The nanobody covered a surface of the DUF2442 domain-containing protein made up of strands near the N-terminus, part of a helix and the loop beyond it.

Target sequence: MDKAHHVQQVGFSGTIMHLRVDGKDYLIDVAGESERLRNASQEQRDNFEVSPAGYGIHWPDVDEDLSIDGIIGVKHVPPLVTAGT

Starting nanobody: EVQLVESGGGVVQPGGSLRLSCAASGFTLSDNVTYWYRQAAGIERELIASIALGDIALYVDSVKGRFTISRDNSENTMYLQMNSLRAEDTGLYYCASLTITDDPYTGRSKKYWGQGTLVTVSS

Computed backbone of the complex, before any changes:
Amino acid sequence: MDKAHHVQQVGFSGTIMHLRVDGKDYLIDVAGESERLRNASQEQRDNFEVSPAGYGIHWPDVDEDLSIDGIIGVKHVPPLVTAGT
Amino acid sequence: EVQLVESGGGVVQPGGSLRLSCAASGFTLSDNVTYWYRQAAGIERELIASIALGDIALYVDSVKGRFTISRDNSENTMYLQMNSLRAEDTGLYYCASLTITDDPYTGRSKKYWGQGTLVTVSS
């Protein structure tokens, strides 16, 4: 079940999506999440709509939707905690 | 009014360096994903680098190790440091910013563009 979120920033470098959700930064490779986004042009990936309550993102040019809960649940935290924390 | 203005282009020899600037007004650069693109004659505009919140930067393979994107938030300005320049780096360099519009019903993406600054690498 999707939850409401505060989506503050979304952008792409190639298939890597940069986003800030609820004050946390995420880098997600959307190629593994969507064949339509993997095969899209950079401009098609840049053309999106975030739902008002932050449930999801829609890409009209390729007719794709991803939920915010799904996106942030796929990206496992990069492991960086240095020794001694 | 949102405005992006590039500067710092010029003529350099192969192996040389240039630093491009992108001054932003009407919005805060560090709140947005911002980009450098370039366009060579007869070719579509291509993304070369991006920088997001937390100064996380990504580069295309053709410029990795040679170009560095950065921001100075106190000056609301983004930079592209270009080293080891090659003839194929010649082109018009644009900065761009991707924002989510302040639409109360949908957060639609909007990309703003500068006018470009010309870089010519020739011997």

All structures and binding outcomes here were computed, and none was measured. Residues were numbered sequentially along each chain, not by an antibody scheme. Each candidate was made from the parent, the best design up to that point, and compared with it. Replacements were all in the binder and were carried forward only where stated.

## Candidate 1: T106R

T106 in CDR3 only grazed target E49, V50 and P52. Predicted affinity was flagged as flat for T106R. The arginine lay against target E49 and formed a salt bridge with it, while the binder's CDR2 region gained contacts with target V81 and A83. The added contacts brought no clear benefit, perhaps because ion pairs must compete with water.

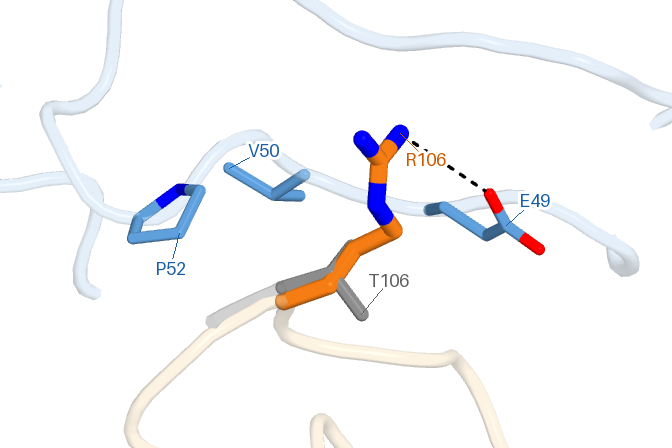
T106R beside target E49, V50 and P52, with the old side chain gray, the new one orange and target residues blue. The close-ups each come from a single predicted structure, whose polar contacts are dashed; the description keeps to bonds found in a majority of the models.

## Candidate 2: L98S

L98 in CDR3 rested against target D46 and F48. Given L98S, binding was expected to diminish. The variant could not be placed reliably on the target, so its contacts were unknown. A small polar serine probably could not supply the nonpolar surface that leucine had offered the target's aromatic ring.

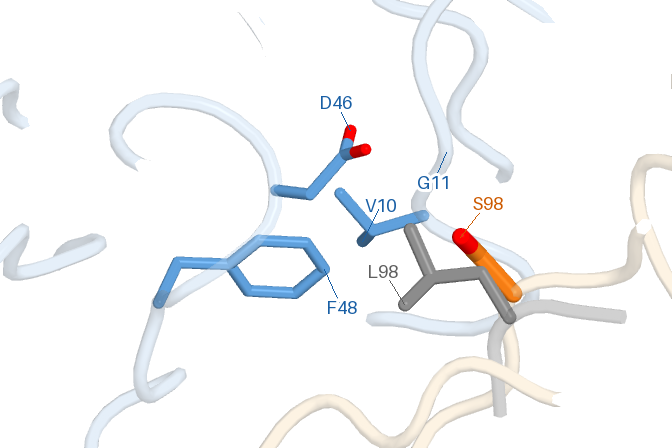
L98S with target V10, G11, D46 and F48.

## Candidate 3: L58Y and L98W

Two leucines became aromatic: L58 in CDR2, which touched target S13 and I16, and L98, which touched target D46 and F48. The variant's affinity was estimated to be far lower than the parent's. No dependable binding pose emerged. Crowding by the larger rings was plausible, but neither replacement could be blamed alone.

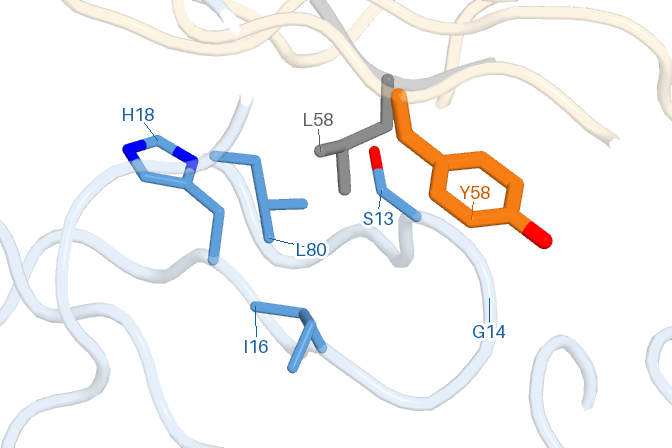
L58Y with target S13, I16 and H18.

## Candidate 4: G107L

G107 in CDR3 shared a backbone hydrogen bond with target V50. The G107L complex was predicted to hold about as tightly as the parent's. Leucine kept the bond and added packing against target V50, while binder framework residue L47 lost contact with target Q42. The main chain seemed to matter more here than the side chain.

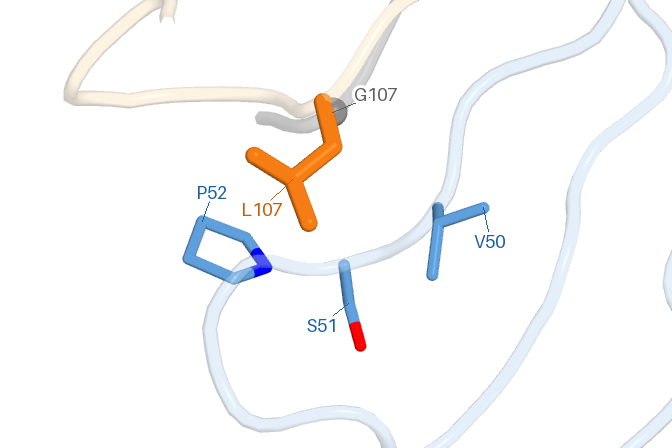
G107L beside target V50, S51 and P52.

## Candidate 5: L58I and I100L

Binder L58 lay on target S13 and I16, and I100 in CDR3 met target Q9, V10 and F48. Introduced together, L58I and I100L were neutral for modelled binding. I58 additionally reached target H18 and L27, whereas L100 traded its partners for target V50. Binder S50 gained a hydrogen bond to target H18, but binder L47 and R108 lost packing with target Q42 and E49, respectively. Gains and losses may have cancelled.

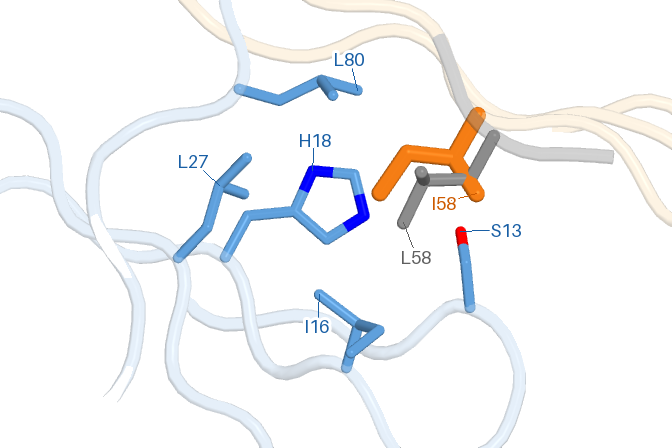
L58I among target S13, I16, H18 and L27.

## Candidate 6: L53V

L53 in CDR2 leaned on target Q9 and R20. Under L53V, computed affinity hardly moved. Valine reached the same polar residues, suggesting that leucine's extra length had contributed little.

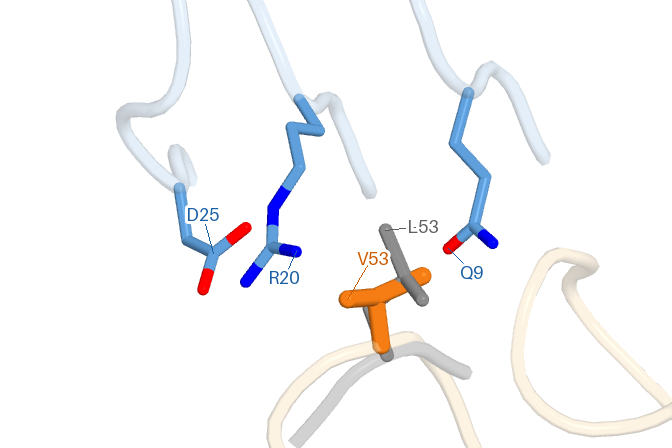
L53V near target Q9, R20 and D25.

## Candidate 7: L98R

This replacement put a positive charge where binder L98 had met target D46 and F48. Predicted affinity was flagged as sharply down. No trustworthy pose was obtained. Although the target's aspartate offered a possible charge partner, a long charged side chain probably fitted poorly into a space suited to leucine.

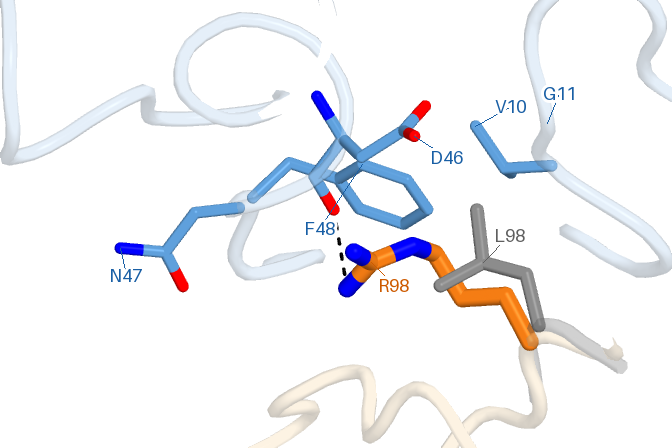
L98R with target V10, D46, N47 and F48.

## Candidate 8: R108K

R108 in CDR3 lay along target E49 and formed a salt bridge with it. Given R108K, binding was expected to be essentially unaltered. Lysine retained the packing without the bridge, and binder I100 lost contact with target Q9. This ion pair therefore seemed dispensable.

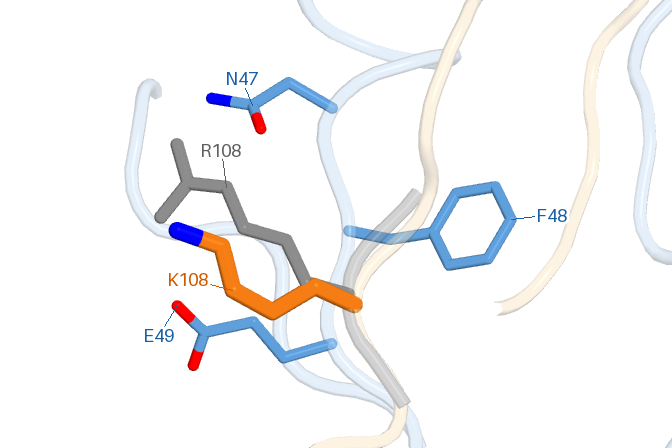
R108K beside target N47, F48 and E49.

## Candidate 9: D31E and A52F

D31 in CDR1 only brushed target Q9, and A52 in CDR2 touched target H18. Affinity with D31E and A52F was estimated to be higher than the parent's, and this candidate became the parent.

E31 still scarcely reached target Q9, but F52 spread across target G11, F12, S13 and H18. Binder K111 lost its packing against target D46. The ring plausibly filled space over the target's glycine, which has no side chain, although this pairing could not apportion the gain.

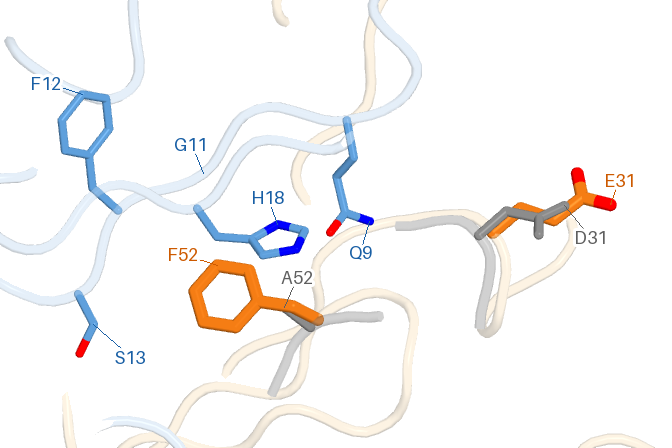
A52F and D31E with target Q9, G11, F12, S13 and H18.

## Candidate 10: L53S

In the new parent, L53 lay against target Q9, H18 and R20, with its backbone hydrogen-bonded to that glutamine. The L53S complex was predicted to hold more tightly, and the replacement was kept.

Serine preserved the backbone bond and the packing with target R20, and added hydrogen bonds to target H18, R20 and D25. A small hydroxyl group apparently suited this polar patch better than leucine or valine, whose side chains cannot form such bonds.

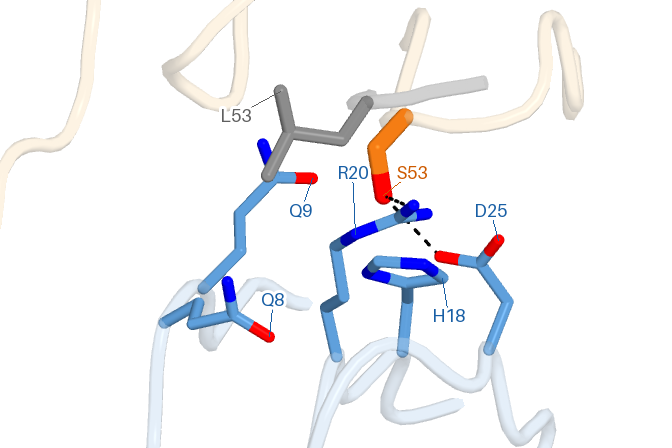
L53S among target Q9, H18, R20 and D25.

## Candidate 11: V33S

V33 in CDR1 sat against target Q9 and G11. Introduced into this binder, V33S improved modelled binding and joined the parent. Serine hydrogen-bonded to the backbone of target V10, while binder S53 lost its bond to target R20. Satisfying a backbone group on the target strand was probably worth more than valine's nonpolar contact.

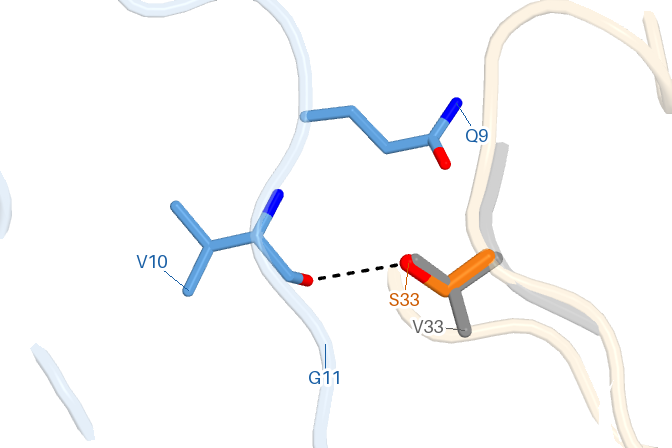
V33S against target Q9, V10 and G11.

## Candidate 12: G107L

In the updated parent, G107 still made its backbone hydrogen bond to target V50. Under G107L, predicted affinity again stayed level. Leucine preserved the bond and touched target V50 and P52. Extra nonpolar contact with this loop appeared to add little in either background.

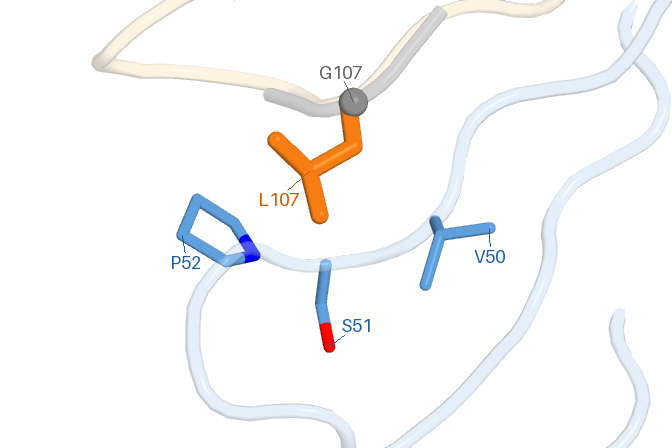
G107L alongside target V50, S51 and P52.

## Candidate 13: G54N and L98N

G54 in CDR2 skimmed target R20 and D25, while binder L98 pressed against target D46 and F48. With both replaced by asparagine, computed affinity was flagged as steeply down.

N54 had only marginal contact with target H18, R20 and D25. N98 lost the leucine's packing and merely grazed target V10, and binder I56 lost contact with target D25. The earlier single replacements made position 98 the likelier cause, though G54N may have contributed.

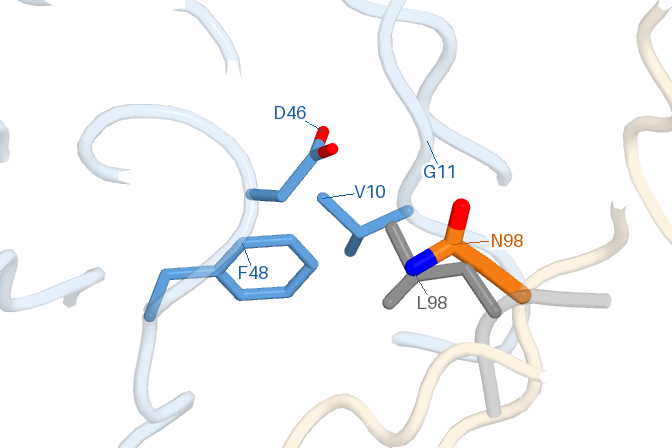
L98N with target V10, G11, D46 and F48.

## Candidate 14: L58I and Y105P

Binder L58 contacted target S13 and I16, and Y105 in CDR3 hardly reached target P52. Given L58I and Y105P, binding was expected to remain about the same. I58 added contact with target L80, and P105 stayed peripheral. Binder S33 gained a hydrogen bond to target Q9, and binder I51 and D55 engaged target A83. As with T106R, new contacts near the target's C-terminus came without evident benefit.

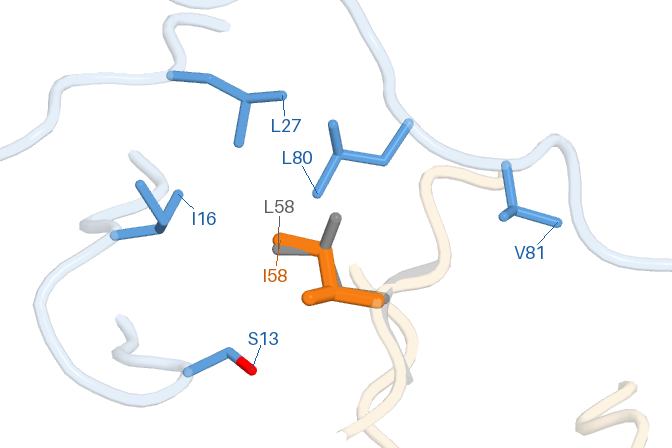
L58I with target S13, I16, L27 and L80.

## Candidate 15: D102P

D102 in CDR3 had no persistent contact with the target. The D102P variant's affinity was estimated to be close to the parent's. Proline made no lasting contact either, and the loop apparently tolerated both its rigidity and the loss of charge.

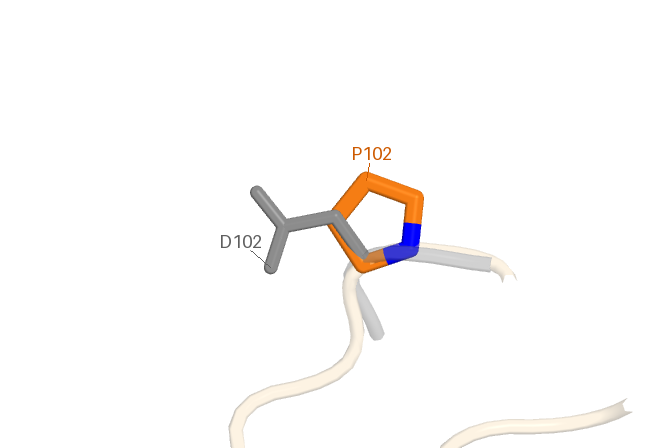
D102P, with no target residue near enough to be drawn.

## Candidate 16: F52L

Binder F52 covered target G11 and H18. The F52L complex was predicted to hold far less tightly than the parent's.

Leucine touched only target H18. Binder S33 lost its hydrogen bond to target V10, and binder S53 lost those to target H18 and D25. New contacts from binder Y37 to target Q42 and from S53 to target Q9 did not compensate. This single replacement isolated the ring's importance and suggested that it also helped seat the nearby serines.

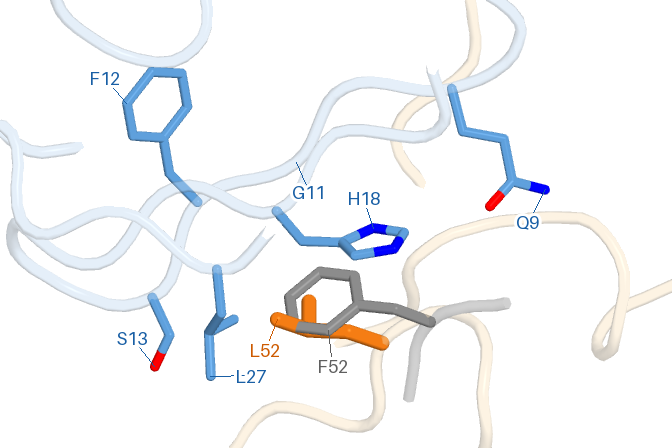
F52L with target G11, F12, S13 and H18.

## Candidate 17: L58I and T106I

Binder L58 rested on target S13 and I16, and binder T106 now lay against target E49. Introduced together, L58I and T106I were neutral for predicted binding. Each isoleucine kept its predecessor's partners, so similarly shaped branched side chains seemed adequate at both sites.

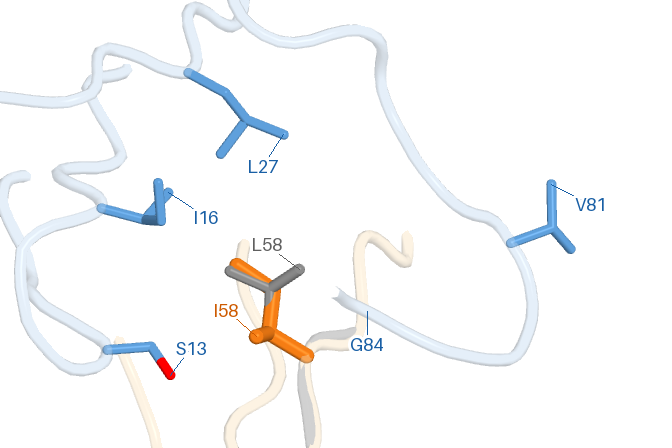
L58I near target S13, I16 and L27.

## Candidate 18: E31I and S109E

The backbone of binder E31 hydrogen-bonded to target Q9. S109 in CDR3 bonded to the backbones of target D46 and F48, and also met the latter through packing and a main-chain hydrogen bond. Under E31I and S109E, computed affinity moved far downward.

The variant had no reliable placement. Glutamate probably could not reproduce serine's close fit and may have been repelled by target D46, but an effect of E31I could not be excluded.

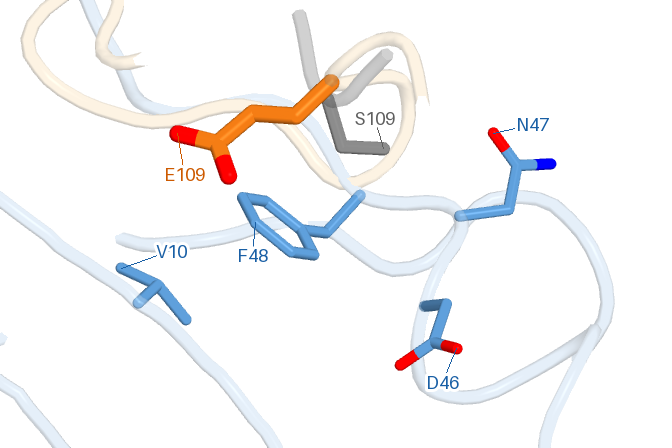
S109E, with the variant laid onto the parent's pose, near target V10, D46, N47 and F48.

## Candidate 19: S33I and K111Y

Binder S33 hydrogen-bonded to the backbone of target V10, and K111 in CDR3 formed a salt bridge with target D46. For S33I with K111Y, predicted affinity was flagged as strongly down.

I33 exchanged the hydrogen bond for packing against target Q9, V10, G11 and H18. Y111 touched and hydrogen-bonded to target D46 but offered no countercharge. Binder F52 lost contact with target G11, and binder S53 bonded to target R20 in place of H18. Either lost polar interaction, or crowding by isoleucine, could have caused the drop.

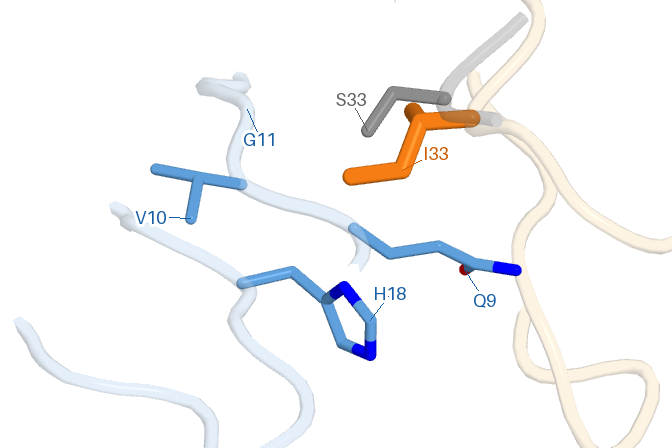
S33I among target Q9, V10, G11 and H18.

## The resulting design

The best design overall was candidate 11, carrying D31E, V33S, A52F and L53S. It was predicted to bind far better than the starting nanobody, with a confidently modelled interface.

Final sequence: EVQLVESGGGVVQPGGSLRLSCAASGFTLSENSTYWYRQAAGIERELIASIFSGDIALYVDSVKGRFTISRDNSENTMYLQMNSLRAEDTGLYYCASLTITDDPYTGRSKKYWGQGTLVTVSS

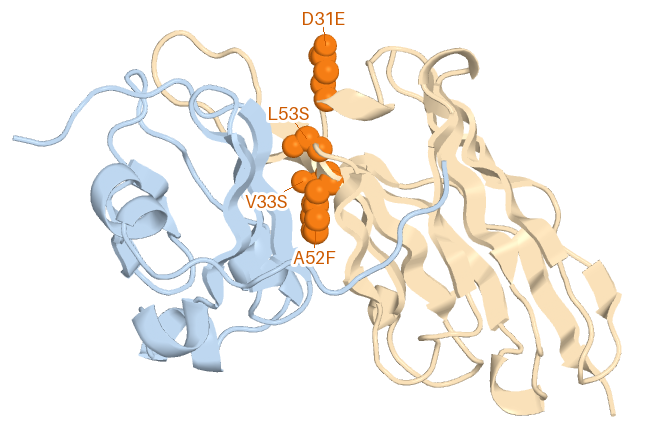
The whole final complex, with the target pale blue, the binder pale orange and side chains that differ from the start as orange spheres.

On the target's strands, the predictions favored an aromatic ring flanked by small polar side chains. Binder F52 covered target G11 and H18, binder S33 bonded to the backbone of target V10, and binder S53 bonded to target H18 and D25. Aliphatic residues did less well at these positions. Binder Y35 also bonded to the backbone of target F12 but was never varied, and D31E was never assessed alone.

Against target D46 and F48, the predictions favored leucine at binder position 98: serine and arginine lowered predicted affinity, as did pairs containing tryptophan or asparagine. They also supported keeping the small hydroxyl of binder S109 and the positive charge of binder K111, though only through paired replacements. Binder positions 102 and 105 to 108 tolerated what was tried, and 58 and 100 accepted swaps between leucine and isoleucine. Overall, the predictions favored matching each side chain to its patch over simply adding contacts, and weighed most clearly against losing the ring at binder position 52 or placing a polar or charged residue at 98.